The target was a SWIM-type domain-containing protein from Streptosporangium. Its site brought together the N-terminus, a strand with the loop that follows it, and the end of a later helix.

Target sequence: MKQIAELIGLEADRAAEATLVRGGELERSGAVQLVRFSPSLVTAEVDDGAAYVEFRVVDGVLRWYCTCAEGRSGALCAHCVATAQSVRRRTGGKASPGGSSTAASASTARIAL

The starting binder, a helical miniprotein of 87 residues: HFYGRILAIIRRYRRRGVRSRRDFRRFKRDIRRLIRRNPRWIRRQRSEDLEDFLEWILDYLEDNEDEGEMDDAVFQYMEAWVQELAA

A model of the two together, with the target as the first chain:
């Protein structure tokens, strides 16, 4: 099962530029408070409770939701992007020179045995 | 049994804190040692999810050893992952 930090990053990178900018600003300002933080479920309170974000992995598929008007319509809103950036930062999903891809991780696992 | 041991290692380092490069390396060493002591058990699981976790935790500890104190949220993430593997 793909863990949520991997899926969140891929989906957030597809967001519209304006949404990426606003979400990045929210994350950098410390507006994201993670409530649940696990490989299958992330929930967060964003902007002092103005929005509540949920990311869930169901059968390897990422699903997202936010309580704001844009999020209730199914959009990947700025609150979702901010939450995704917080997860990426905390789990070491940085854009390192080598990148963090599933293929590279799988290769390393074989060596660890 | 293995999941209990790895969870105990994670919880011990969570309680102490991981603040220095030496702490990260010690934590990584303890995880790697547990893996090396259980090769048959890990192989018998035939679990991509287990292998993904073990690779991720070792990579995380190596990649972040110079980034300062380890975030308590990451310990929570590690513990939750082990619990999901054991379920």
């Amino acid at each position: 099962m793909k863990q949520i930090a991997e899926l969140i990053g891929l989906e957030a990178d597809r967001a519209a530029e304006a949404t990426l900018v606003r979400g990045g600003e929210l994350e950098r300002s410390g507006a994201v408070q993670l409530v649940r933080f696990s490989p299958s479920l992330v929930t967060a309170e964003v902007d002092d409770g103005a929005a509540y974000v949920e990311f869930r992995v169901v059968d390897g598929v990422l699903r997202w939701y936010c309580t704001c008007a844009e999020g209730r319509s199914g959009a990947l809103c700025a609150h979702c992007v901010a939450t995704a950036q917080s997860v990426r930062r905390r789990t070491g999903g940085k854009a390192s020179p080598g990148g963090s891809s599933t293929a590279a991780s799988a290769s390393t696992a074989r060596i660890a045995l | 049994h293995f999941y209990g041991r790895i969870l105990a290692i994670i919880r011990r380092y969570r309680r102490r804190g991981v603040r220095s490069r030496r702490d990260f390396r010690r934590f990584k060493r303890d995880i790697r040692r547990l893996i090396r002591r259980n090769p048959r058990w890990i192989r018998r699981q035939r679990s991509e999810d287990l292998e993904d976790f073990l690779e991720w935790i070792l990579d995380y500890l190596e990649d972040n050893e110079d980034e300062g104190e380890m975030d308590d949220a990451v310990f929570q993430y590690m513990e939750a992952w082990v619990q999901e593997l054991a379920a």

Binder helix 5 lay along the target's strand and loop. Its A73 rested on F37, Q76 hydrogen-bonded to the F37 backbone, Y77 covered F37 through P39 and reached Q3 and T91, A80 met S38, W81 lay against Q3 and P39, and E84 touched P39 while hydrogen-bonding to S40. From binder helix 4, D49 engaged target M1, and W56 and Y60 leaned on target T91. Between these helices, binder D71 formed a salt bridge with target R90. All structures and shifts in binding were computed predictions, and none was checked by experiment.

The first mutant, Y60W, was predicted to be beneficial. The tyrosine on binder helix 4 had simply rested against target T91. Tryptophan kept that contact and added a hydrogen bond to the backbone of target R90, probably because its ring NH could reach a carbonyl exposed at the helix end. Binder L58 and A73 also gained contacts with target I111 and R90, respectively. This mutant became the parent sequence, the basis for further substitutions and comparisons.

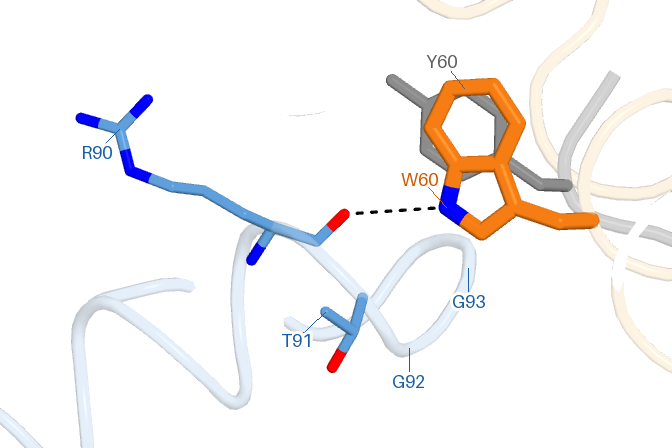
Y60W is shown near target R90, T91, G92 and G93, with the old side chain gray, the new one orange and target residues blue. The close-ups each come from a single predicted structure, whose polar contacts are dashed; the text follows the consensus of the predictions, so the two can differ.

R36A+L54E was predicted to be neutral. Binder position 36, on helix 2, had no lasting contact with either side chain, and glutamate at 54 gave up only a faint touch on target I111. The recently gained contacts of binder L58 and A73 also disappeared, suggesting that they mattered little. The parent sequence was retained.

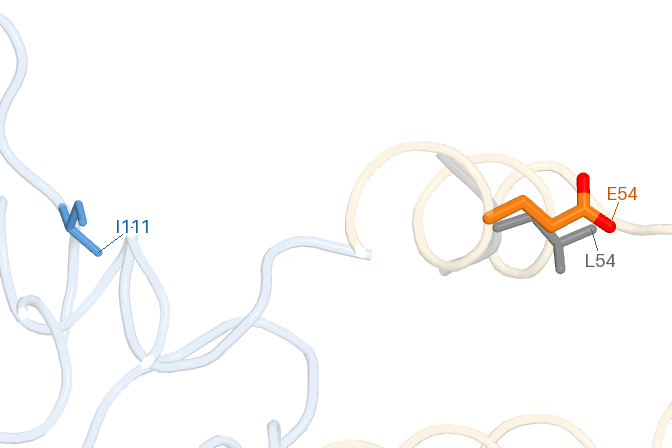
L54E is shown beside target I111.

With R36M+D52P, the modelled interaction stayed about the same, and neither substitution was kept. Methionine 36 made no stable contact, while proline on binder helix 4 grazed target M1 as the aspartate had. Binder E48 gained a backbone hydrogen bond to M1, and binder A73 lost its contact with target R90.

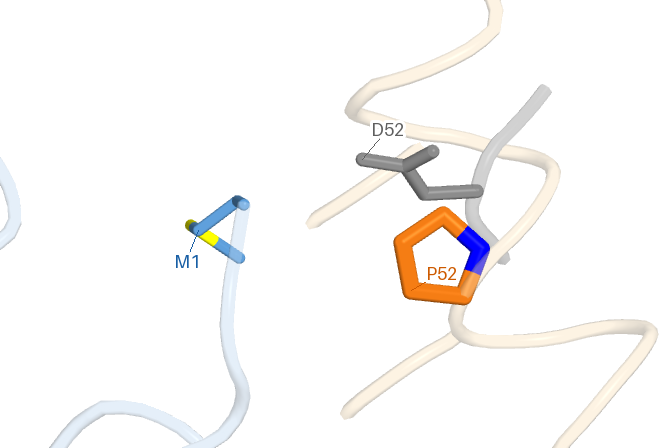
D52P appears next to target M1.

R36L alone was expected neither to help nor to hurt, and was set aside. Like arginine, alanine and methionine, leucine found no steady partner on the target, which probably explained the tolerance of this position. Binder L58 again left target I111 at no apparent cost.

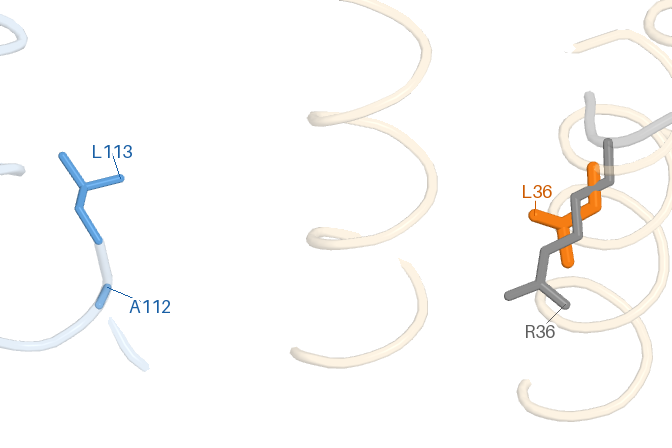
R36L is drawn with target A112 and L113.

A73I+V74E made the modelled interaction stronger. On binder helix 5, isoleucine kept alanine's contacts with target F37 and R90 and extended to L34, covering more of a hydrophobic patch. Glutamate turned valine's nonpolar contact with R90 into a salt bridge. Both changes made chemical sense, but their contributions could not be separated. The binder shifted, losing the contact of its L58 with target I111 and a hydrogen bond from its E84 to target S38. Both substitutions joined Y60W in the parent sequence.

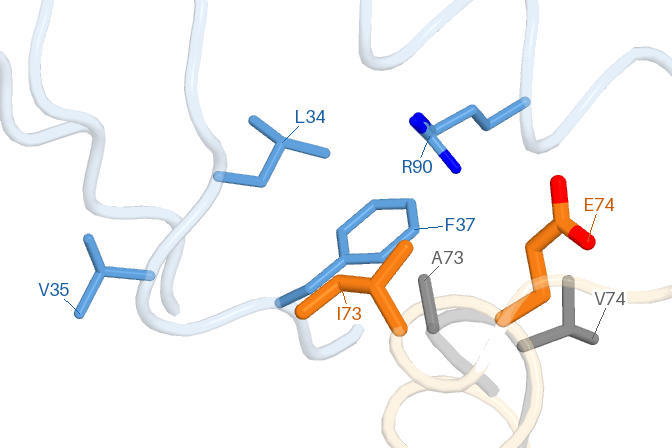
A73I+V74E is shown among target L34, V35, F37 and R90.

Q76F+E84W was predicted to be strongly deleterious. Binder Q76 had hydrogen-bonded to the target F37 backbone, and E84 to target S40. With bulky aromatics at both positions, the binder could not be placed reliably. Losing those polar anchors was a plausible cause, though neither substitution could be singled out.

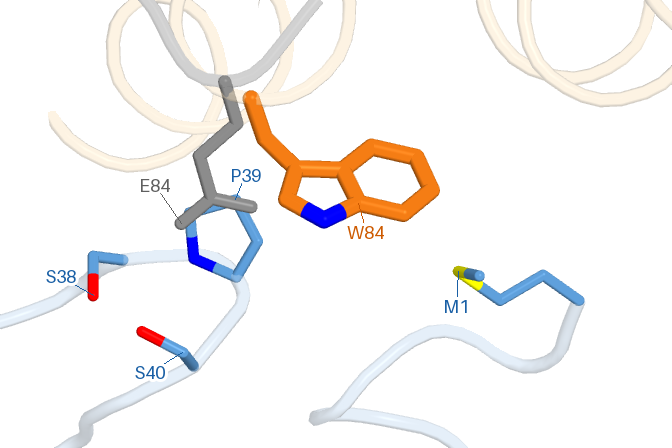
E84W is shown with target M1, S38, P39 and S40.

The D59N+E69V mutant was more likely to bind, by the model. Neither binder position, 59 on helix 4 or 69 in the following loop, held a steady target contact before or after, so contacts did not explain the gain. Removing two negative charges may have acted indirectly. Both substitutions were carried into the parent sequence.

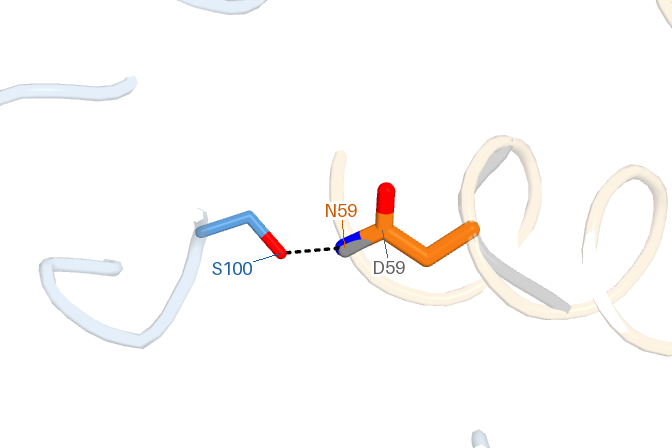
D59N is shown near target S100, with the old binder laid onto the new pose.

E55Q+W81R was expected to hurt badly. Binder E55 had only brushed target A103 and S107, whereas W81 had lain against target Q3 and P39, and the mutant had no dependable pose. Aromatic faces suit proline rings, so the exchange of tryptophan for a flexible, charged arginine was a likely factor, although it was not tested alone.

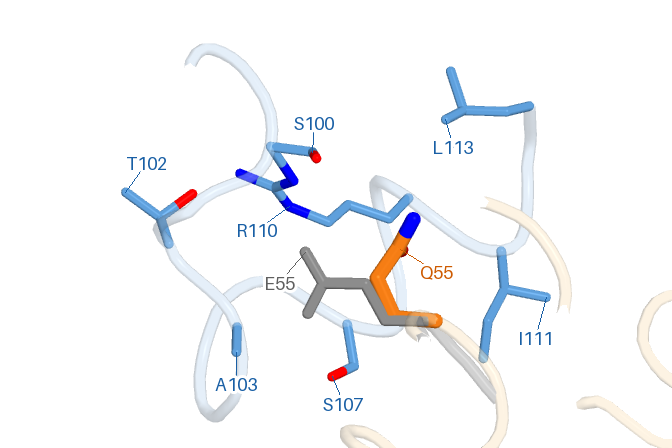
E55Q is shown near target A103, S107, R110 and I111, with the mutant laid onto the earlier design's pose.

For E51D+E84P, the modelled interaction became far weaker. Binder E51 had been marginally in contact with target T108, while E84 had engaged target P39 and S40. No trustworthy arrangement emerged for the mutant. Proline cannot supply glutamate's side-chain hydrogen bond and may also have distorted the end of helix 5.

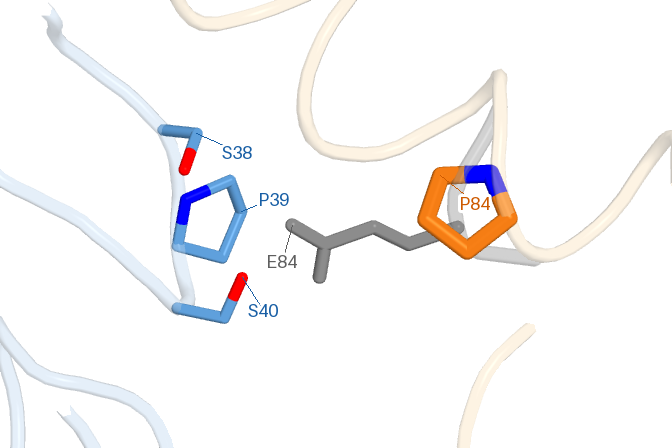
E84P appears by target S38, P39 and S40, with the mutant superimposed on the earlier design's pose.

E48K+I73Y was much less likely to bind, by the model. Binder position 48 had no stable contact in either form. Tyrosine 73 retained the contacts with target L34, F37 and R90 and added hydrogen bonds to Q33 and the L34 backbone, but the binder moved. Accommodating the large ring may have cost more than the new bonds returned, and the charge reversal at 48 could also have contributed.

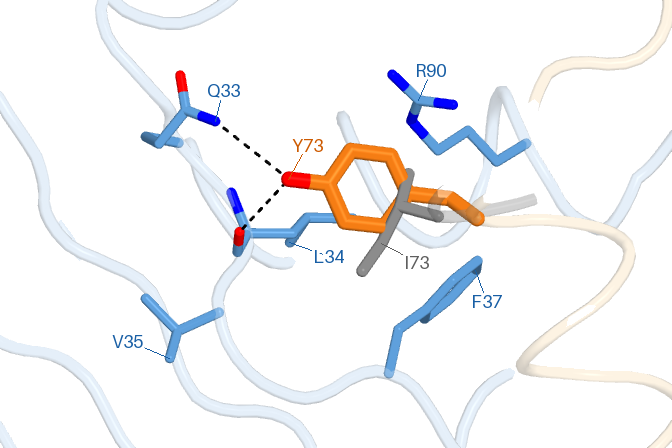
I73Y is drawn with target Q33, L34, V35, F37 and R90.

I73P was predicted to be deleterious. Proline still touched target F37 and R90 but no longer reached L34, and extra contact between binder E74 and target R90 did not compensate. This single substitution supported a role for the L34 contact, though proline's backbone constraints might also have mattered.

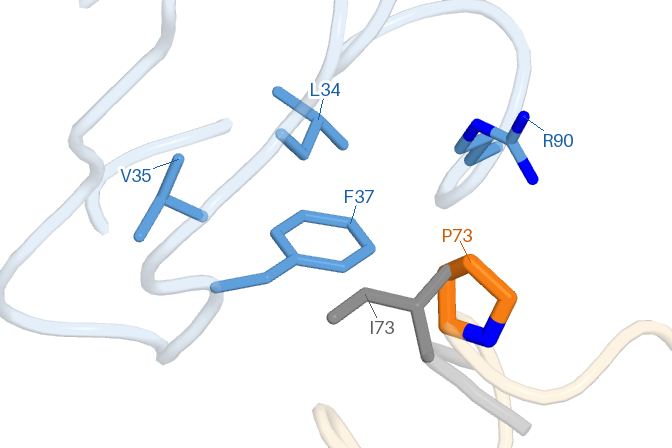
I73P is shown against target L34, V35, F37 and R90.

D71E weakened the modelled interaction. The binder loop kept its salt bridge to target R90, but the pose changed. Since the charge was the same, the extra methylene presumably altered the spacing at which that bridge could form.

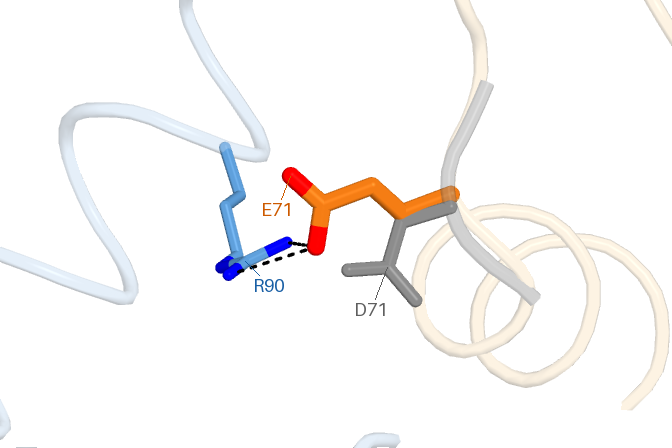
D71E is shown with target R90.

E84H was expected to hurt greatly. Glutamate had lain against target P39 and hydrogen-bonded to S40. Histidine lost both contacts and met target M1 instead as the binder moved. A carboxylate is a good acceptor for a serine's hydroxyl or backbone NH, and the imidazole ring apparently could not take its place.

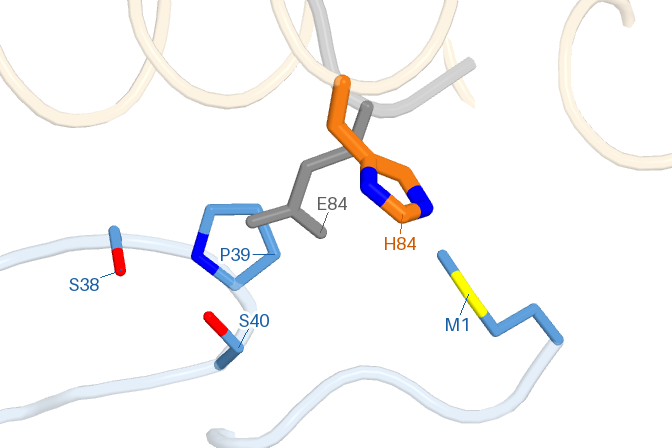
E84H appears among target M1, S38, P39 and S40.

E51I+W60Y was predicted to be highly deleterious. In a shifted pose, binder I51 made contact with target L113 in place of glutamate's slight touch on T108. Tyrosine 60 lost the hydrogen bond to the target R90 backbone and only skimmed R90 and T91. This agreed with the earlier predicted benefit of tryptophan, although E51I may have shared in the loss.

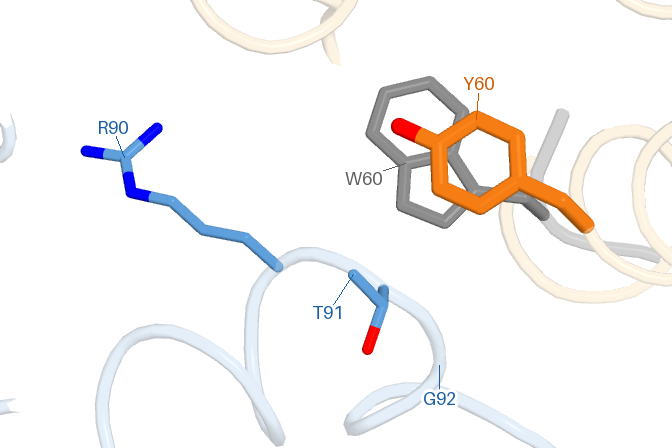
W60Y is drawn beside target R90, T91 and G92.

With E55K+I73E, the modelled interaction got much weaker. Binder position 55 lost its faint contacts with target A103 and S107. Glutamate 73 stayed against target F37 and R90 and formed a salt bridge with the arginine, while binder Y77 gained contact with target Q3. The contact with target L34 was gone, however. A charge on this hydrophobic patch was probably costly, especially with binder D71 and E74 already pairing with R90.

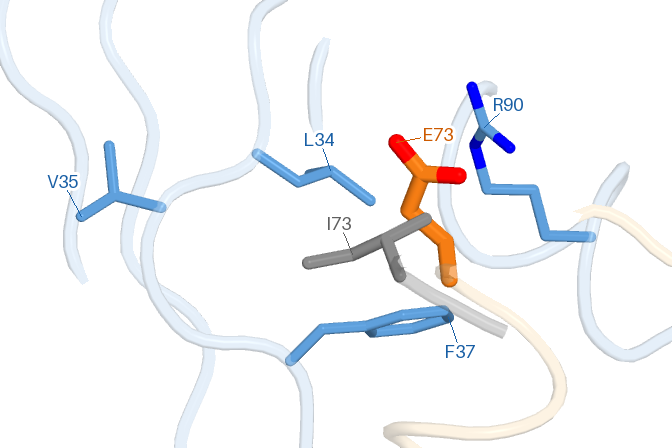
I73E is shown near target L34, V35, F37 and R90.

The R32W+I42D mutant was less likely to bind, by the model. These positions, on binder helices 2 and 3, had no persistent target contacts before or after, so contacts offered no explanation. The pose did shift, perhaps because exchanging a hydrophobic residue for aspartate disturbed the binder's own fold.

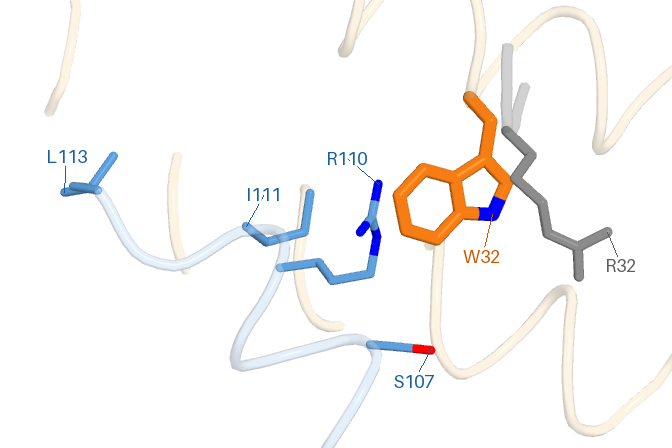
R32W is shown with target S107, R110, I111 and L113.

D71Y+E84H was expected to hurt severely. It removed the binder carboxylates that had paired with target R90 and S40, and no reliable complex was obtained. E84H had already been very damaging in the predictions, so the separate effect of D71Y remained unknown.

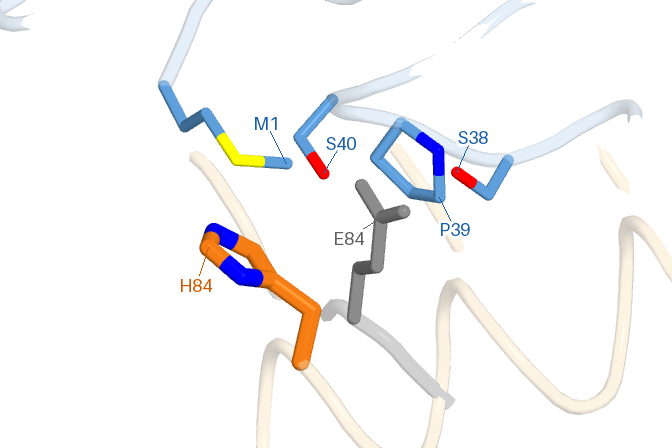
E84H is drawn alongside target M1, S38, P39 and S40.

D52L+I73W was predicted to be deleterious. Leucine 52 brushed target M1, where aspartate had no steady contact in this parent sequence. Tryptophan 73 added target V35 to the L34, F37 and R90 contacts, but the binder shifted and its Q76 lost the hydrogen bond to the F37 backbone. As with tyrosine, a large ring may have displaced helix 5.

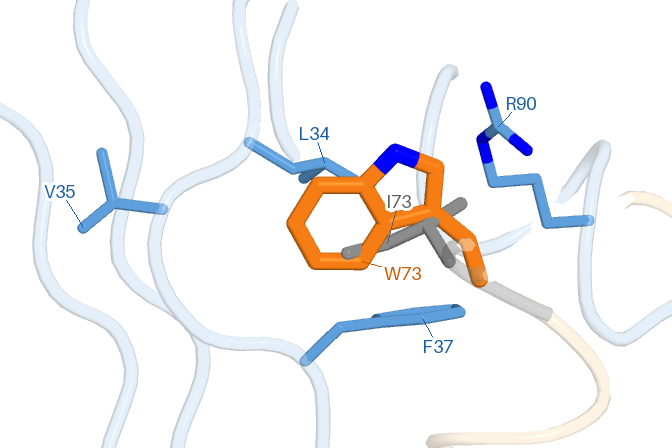
I73W appears against target L34, V35, F37 and R90.

E84D made the modelled interaction far weaker. Aspartate preserved the charge but lost the hydrogen bond to target S40 and scarcely reached P39. Because it is just one methylene shorter, the result suggested that glutamate's reach mattered and that negative charge alone was insufficient.

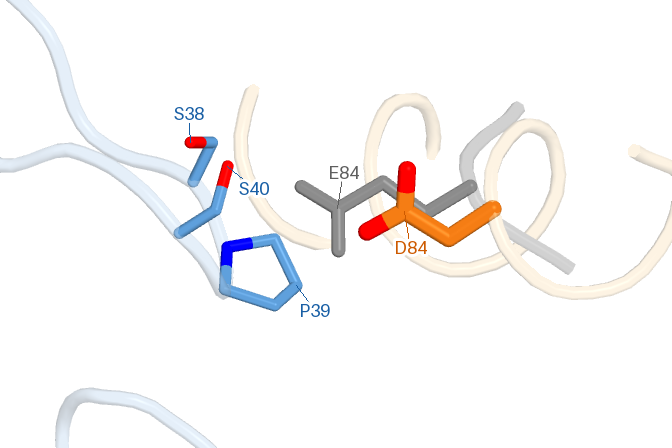
E84D is shown beside target S38, P39 and S40.

The best design overall was Y60W+A73I+V74E+D59N+E69V. By the model it was far more likely to bind than the starting binder, and its interface was predicted with confidence.

Final sequence: HFYGRILAIIRRYRRRGVRSRRDFRRFKRDIRRLIRRNPRWIRRQRSEDLEDFLEWILNWLEDNEDEGVMDDIEFQYMEAWVQELAA

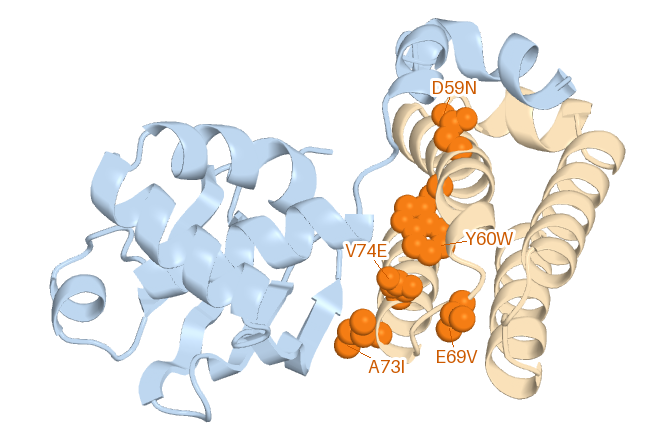
The whole final complex is shown with the target pale blue, the binder pale orange and the side chains that differ from the start as orange spheres.

The predictions favored a binder that laid helix 5 along target L34 to S40 while surrounding target R90 and T91. Around that arginine, the preferred binder residues were tryptophan at 60 for a backbone hydrogen bond, aspartate rather than glutamate at 71, and glutamate at 74, which was tested only together with isoleucine at 73. Position 73 did best with that medium-sized hydrophobic side chain spanning target L34 and F37, and mutants carrying proline, glutamate or a large aromatic there fared worse.

Further along helix 5, the predictions favored glutamate at 84, long enough to reach target S40, and every mutant that replaced it was far worse. Binder Q76 as a hydrogen-bond partner for the strand and W81 as an aromatic face on target P39 also appeared worth keeping, though each was changed only in a pair. Binder D49, W56, D63, Y77 and A80 made contacts in the final complex but were never varied, while N59 and V69 were favored together for reasons the contacts did not reveal. The changes to avoid were those that removed the polar anchors, altered their reach, or added contacts at the expense of the existing fit.